# Antibody Fv variants against a Bacillaceae DUF4440 domain-containing protein

The target, a DUF4440 domain-containing protein from Bacillaceae: MKRLQRGRKNMIEDLKAELKELEQAHVNIEVRASAERLGEILADDFREIGSSGIMLNKEDCLVDGVVLSEMSIHNYEVEQLAPDIVLATYYIKDETRERNTLRSSIWKRINNRWQLYFHQGTVSK

The starting Fv, with VH and VL each numbered sequentially: VH: QVQLQESGPGLVKPSETLSLTCTVSGFSLRNSLIHWVRQAPGKGLEWLGVISGRGRAKYNTPFTSRLTISVDTSKNQFSLKLSSVTAADTAVYYCARREDIGLDHWGQGTLVTVSS VL: EIVLTQSPDFQSVTPKEKVTITCRASQSVLKLLHWYQQKPDQSPKLLIKHASELQSGIPSRFSGSGSGTDFTLTINSLEAEDAATYYCQQSIQRPVTFGQGTKLEIK

This is the structural model for those sequences.
Amino acid sequence: MKRLQRGRKNMIEDLKAELKELEQAHVNIEVRASAERLGEILADDFREIGSSGIMLNKEDCLVDGVVLSEMSIHNYEVEQLAPDIVLATYYIKDETRERNTLRSSIWKRINNRWQLYFHQGTVSK
Amino acid sequence: QVQLQESGPGLVKPSETLSLTCTVSGFSLRNSLIHWVRQAPGKGLEWLGVISGRGRAKYNTPFTSRLTISVDTSKNQFSLKLSSVTAADTAVYYCARREDIGLDHWGQGTLVTVSS
Amino acid sequence: EIVLTQSPDFQSVTPKEKVTITCRASQSVLKLLHWYQQKPDQSPKLLIKHASELQSGIPSRFSGSGSGTDFTLTINSLEAEDAATYYCQQSIQRPVTFGQGTKLEIK
């Protein structure tokens, strides 16, 4: 019992650390400014609801561009919904725009690689 | 080796449509963008727009009513059409690749002169 | 729209001199500022990306610095082949904009 609980806790902590690193890349200015690097993070059928209430897809993000701000991730939590599907929730401090958002991301493992499948931001307070 | 090559008629009459192609090779269109930039003689660089390999395009605001950028992936060709041209549209036209953060490869450019 | 203003517009230079070109943005572009070299009758060539990262194949006498609104391109020990027009470009937002250019000529 205790050994199984410890093993499961270590797996969840490892998964959380891996996905947090990918989420940090997702919000990183240099990555977001790069079509190649952002395009490798986003799933081909990626969809996003921006904090302004607009639905966007992968091509919208690459061609129209995404918000380029100094953002920091806080309170990053993950919940594995299925073997290849994870829900992440977190809080973003946006230093450049001086506003904060609550975020949700759905990560899917596609072709043995975690890719961002869905993202939504909501202005906090 | 990444290559981009512009081609087009060289001379276009006022009020007609300027049509150019950019033929590309040596890279994947999956996550690369093609930008169009022009330069009037003796002047600076002016951004016209950008297109993905899947055909989503965005234009600089002054050109939205006259400019169309498109792609034919079977031919590795991007096209630019600018309608209702005037002498102010005389320029060297470039296509350039953006894969990382900058415009890292440029075609040699093609001069288009608008004259009667 | 973000306006990029370069200084000087023109400079006559002697080989081996250190040359400094500035670019000022009308609002912060963070470090998303890039430099291009354009020789007569040639297409632009990317020199510096992300304010200070030297593009592959570019000689080490070129360097860039700055962030926010004020940026500098430096040529340490100018060579005759560096006679060209230099442009800065921001990529933080659409539309993409360029500086008006700085022309370097050899005395």

None of these binders has been made or tested, and all structures and binding effects are computed predictions.

## Trial 1: VH E99Y + VL L32I

Swapped into the starting design, VH E99Y + VL L32I leaves predicted binding about the same. In CDR-H3, tyrosine keeps the backbone hydrogen bond and packing with target E36 while removing a negative charge beside it. In CDR-L1, isoleucine still touches target I29 and L68 but loses A33. A gain and a loss may cancel, or neither may matter much. Neither mutation is kept.

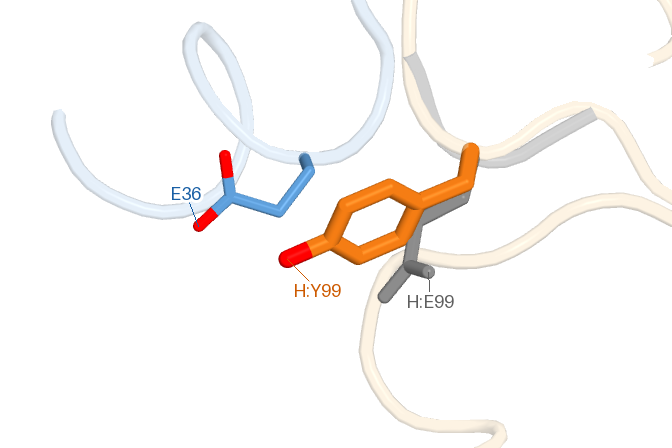
VH E99Y beside target E36, with the old side chain gray, the new one orange and the target blue. These views use one predicted model apiece and draw its polar contacts as dashes; only those that persist from model to model count as bonds in the text.

## Trial 2: VH S52R + VL L32I

VH S52R + VL L32I seems to diminish predicted affinity sharply. The original VH S52, in CDR-H2, hydrogen-bonds to target E59, whereas the variant cannot be placed reliably. Because VL L32I is tolerated in trial 1, the likelier cause is an arginine too large for the serine's site. The starting design stands.

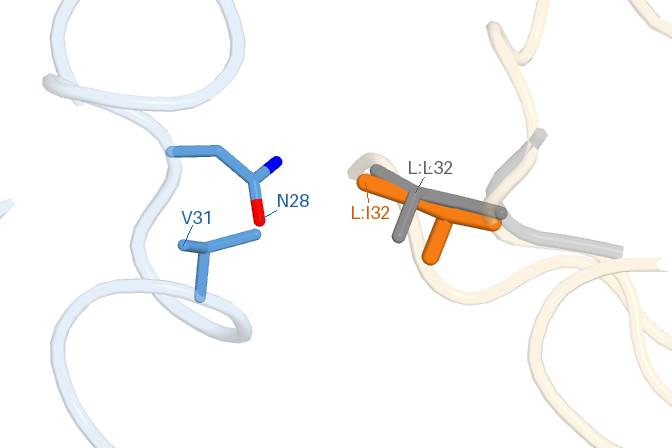
VL L32I near target N28 and V31, with the old binder overlaid on the new pose.

## Trial 3: VH S52W + VH K58R

For VH S52W + VH K58R, the affinity prediction points steeply down. These CDR-H2 mutations replace the serine bonded to target E59 and a lysine resting against target D64, and no dependable complex emerges. Another bulky replacement faring badly suggests that VH position 52 has little room, although VH K58R may contribute. Both are dropped.

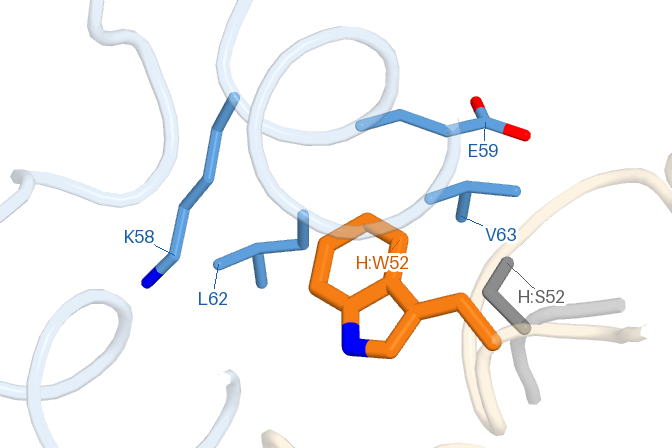
VH S52W among target K58, E59, L62 and V63.

## Trial 4: VH D100L + VL R94S

The binder with VH D100L + VL R94S is predicted to fall far short of the starting design, which is retained. Originally, VH D100 in CDR-H3 hydrogen-bonds to target S34, and VL R94 in CDR-L3 to the backbone of target V63. Leucine's side chain cannot hydrogen-bond and serine has little reach, so either could be responsible, but the variant's placement is too uncertain to tell.

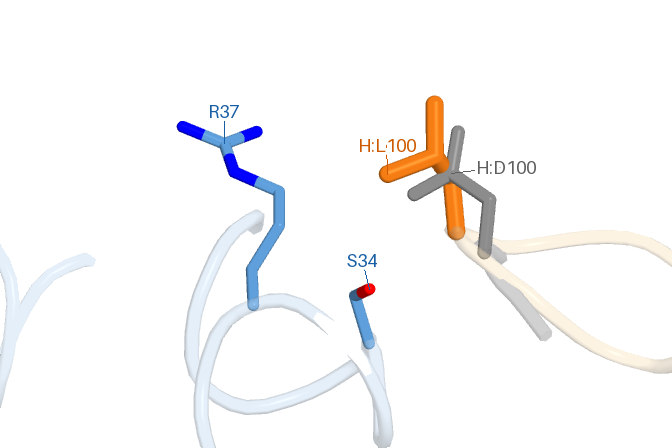
VH D100L beside target S34 and R37.

## Trial 5: VH L33K + VH R56N

Should VH L33K + VH R56N be made, recognition of the target is expected to deteriorate severely. VH L33 in CDR-H1 lies against target A35, while VH R56 in CDR-H2 forms a salt bridge with target D60. The new contacts cannot be read with confidence, but charging a nonpolar contact and removing an ion pair could both be costly. Neither mutation is adopted.

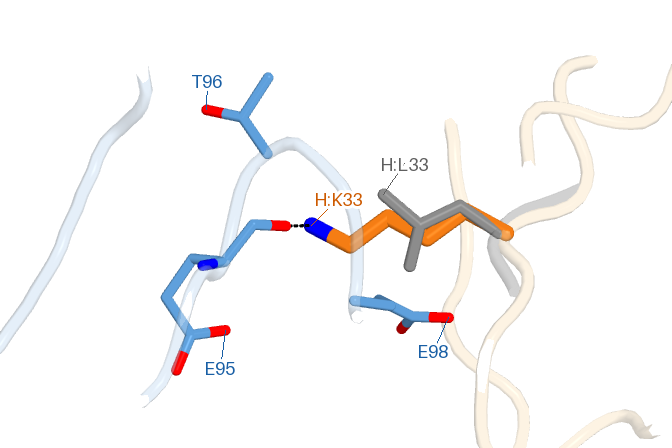
VH L33K near target E95, T96 and E98, with the old binder overlaid on the new pose.

## Trial 6: VH S32V + VH R54K

Modelling indicates that VH S32V + VH R54K strengthens the interface. VH position 32, in CDR-H1, makes no steady target contact before or after, and the CDR-H2 lysine leans on target E59 as the arginine does.

The differences lie elsewhere. VH N31 gains hydrogen bonds to target K58 and the target G39 backbone, and VH L33 reaches target L62, while VL H50 loses its hydrogen bond to target E30. Valine may reposition its loop neighbours, but neither mutation is tested alone. This variant becomes the best design so far.

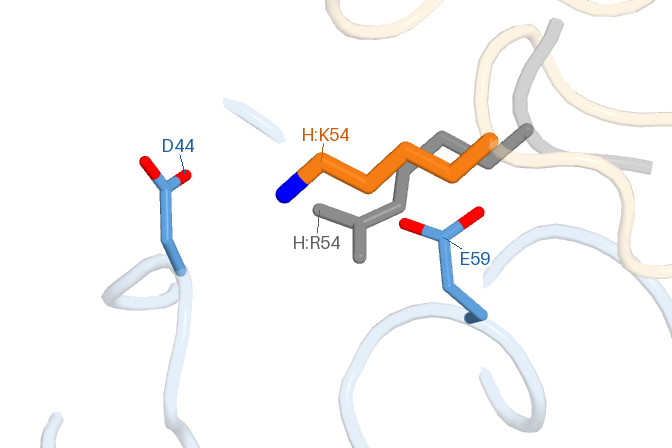
VH R54K with target D44 and E59.

## Trial 7: VH N31S + VH K54R

Introduced into the best design so far, VH N31S + VH K54R greatly impairs predicted binding and is discarded. No trustworthy arrangement of the complex results. VH K54R merely restores the starting residue, so suspicion falls on CDR-H1, where serine may be too short to reproduce the hydrogen bonds from VH N31 to target G39, E40 and K58.

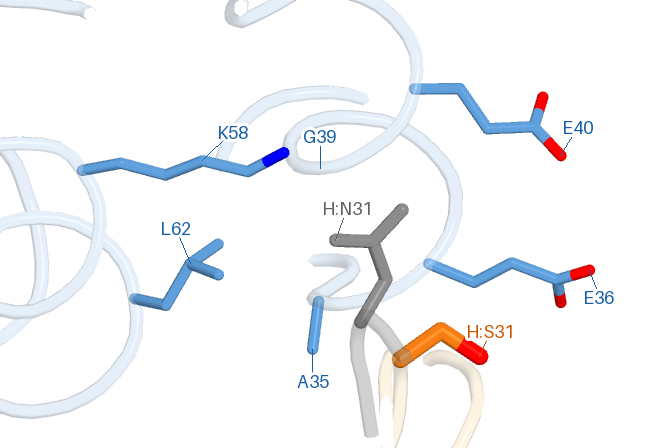
VH N31S with nearby target residues, including G39, E40 and K58.

## Trial 8: VH D100N + VL L32M

VH D100N + VL L32M appears to lower computed affinity. Asparagine preserves the hydrogen bond to target S34, but the backbone bond to target A35 disappears. Methionine keeps target L68 and trades A33 for I29. Farther away, VH N31 loses its bond to target K58. New contacts with target E30 apparently fail to compensate, and both mutations are set aside.

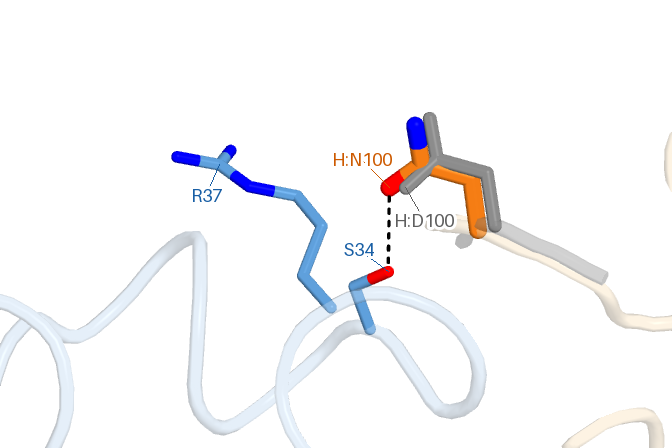
VH D100N beside target S34 and R37.

## Trial 9: VH N31D + VH E99S

With VH N31D + VH E99S, predicted affinity goes down. Aspartate forms a salt bridge with target K58 but gives up the hydrogen bonds to target G39 and E40, probably because it lacks asparagine's donor group. Serine retains the backbone bond to target E36 without packing against it. Either loss could matter, and the pair is not kept.

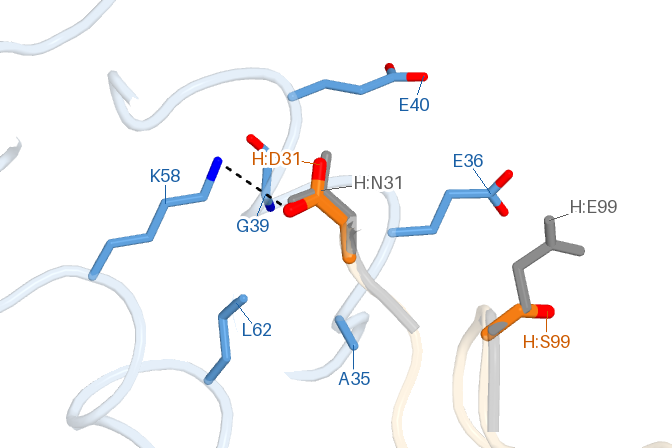
VH N31D + VH E99S with target residues including E36, G39, E40 and K58.

## Trial 10: VH N31D + VH K54G

The binder with VH N31D + VH K54G is predicted to underperform the best design so far and is also dropped. Aspartate makes the same exchange as in trial 9, while glycine, lacking a side chain, only grazes target E59. The recurrence suggests that a salt bridge is a poor substitute for the bonds of VH N31, although the accompanying mutations prevent a firm conclusion.

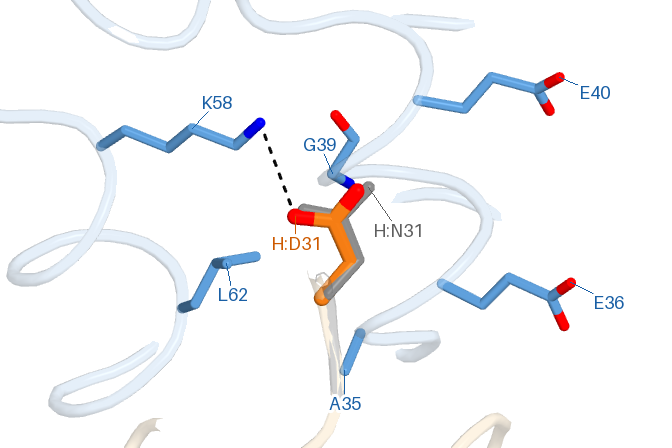
VH N31D with target residues including G39, E40 and K58.

## Trial 11: VL I92F

Should VL I92F be made, recognition is expected to continue essentially unaltered. Both side chains at this CDR-L3 position rest on target L68, and the larger ring finds no new partner. Either hydrophobic residue seems adequate, so isoleucine stays.

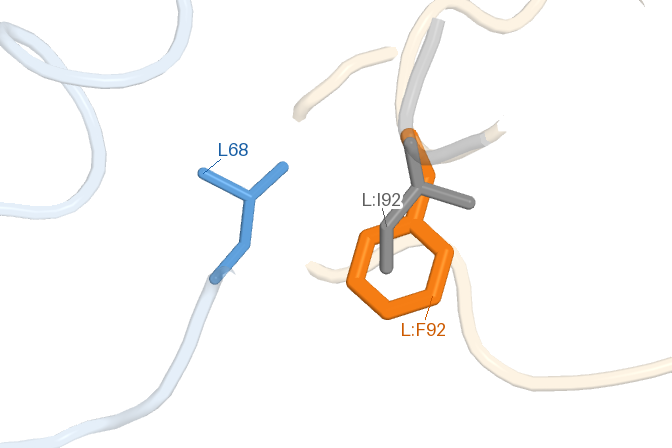
VL I92F beside target L68.

## Trial 12: VL R94K

In the model, VL R94K leaves the interface about as strong as before. Lysine keeps the hydrogen bond to the target V63 backbone but loses arginine's contacts with target L62 and D64. VL L32 and VL I92 also part from target L68. These contacts seem to contribute little, and with no gain, arginine remains.

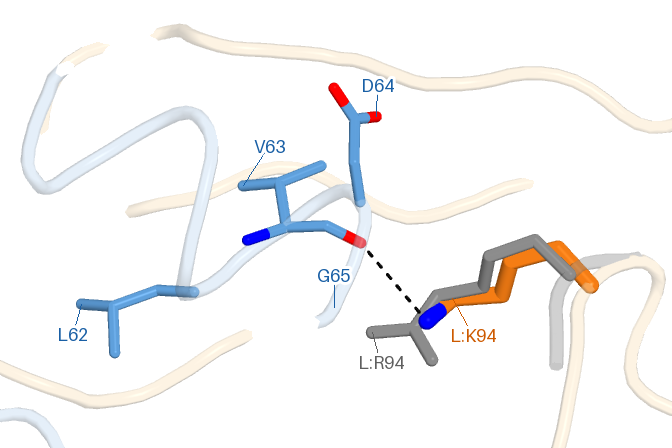
VL R94K with target L62, V63, D64 and G65.

## Trial 13: VH R56N

Placed in the best design so far, VH R56N impairs predicted binding. Asparagine still touches target E59 and V63, but a hydrogen bond to target D60 replaces the salt bridges to D60 and D64. Elsewhere, VH D100 loses its backbone bond to target A35, and VL R94 trades its bond to target V63 for a salt bridge with D64. This acidic patch appears to favor a long, positive side chain, and VH R56 is retained.

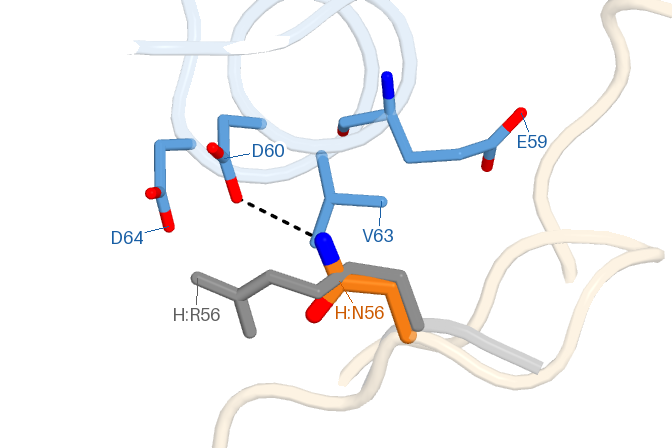
VH R56N with target E59, D60, V63 and D64.

## Trial 14: VH E99K

VH E99K seems to enhance predicted affinity and is carried forward. The backbone bond and packing with target E36 persist, while an encounter between like charges becomes a salt bridge. Neutral tyrosine and serine bring no gain in their paired trials, which suggests that creating attraction matters more than simply removing repulsion.

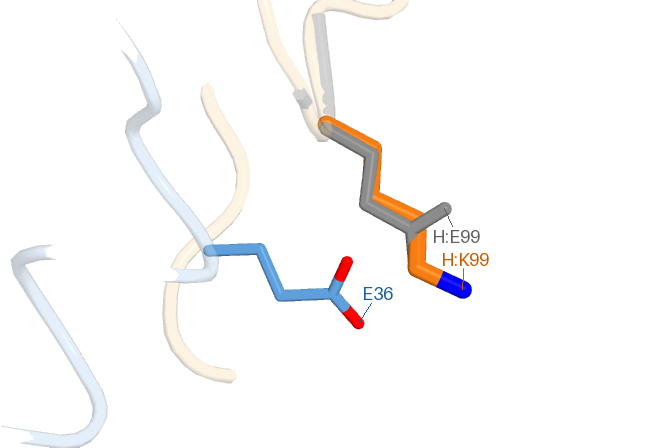
VH E99K beside target E36.

## The resulting design

The best design overall carries VH S32V + VH R54K + VH E99K, with VL unchanged. Its predicted binding ranks far above that of the start, and its interface is modelled with confidence.

Final sequence: VH: QVQLQESGPGLVKPSETLSLTCTVSGFSLRNVLIHWVRQAPGKGLEWLGVISGKGRAKYNTPFTSRLTISVDTSKNQFSLKLSSVTAADTAVYYCARRKDIGLDHWGQGTLVTVSS VL: EIVLTQSPDFQSVTPKEKVTITCRASQSVLKLLHWYQQKPDQSPKLLIKHASELQSGIPSRFSGSGSGTDFTLTINSLEAEDAATYYCQQSIQRPVTFGQGTKLEIK

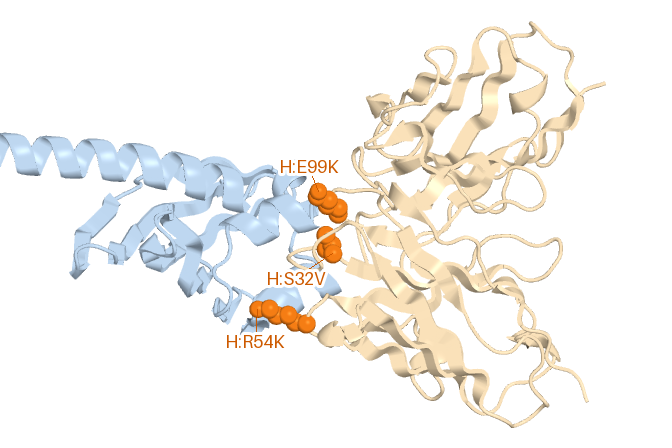
The final complex, with the target pale blue, the binder pale orange and the mutated side chains as orange spheres.

## What this target wants from a binder

The predictions favor positive side chains facing the target's acidic helices. The clearest evidence comes from single mutations, which support lysine at VH 99 against target E36 and arginine at VH 56 against target D60 and D64. VH V32 and VH K54 are favored as a pair.

Less directly, paired mutations support keeping compact polar residues: VH N31 for target G39, E40 and K58, VH S52 for target E59, and VH D100 for target S34 and A35. VH L33 probably suits target A35 and L62 because it is nonpolar. VL 92 and VL 94 tolerate the similar side chains tried, without benefit.

The predictions argue against removing the charge at VH 56 and, more tentatively, against bulk at VH 52, charge at VH 33, and replacing VH N31 or VH D100.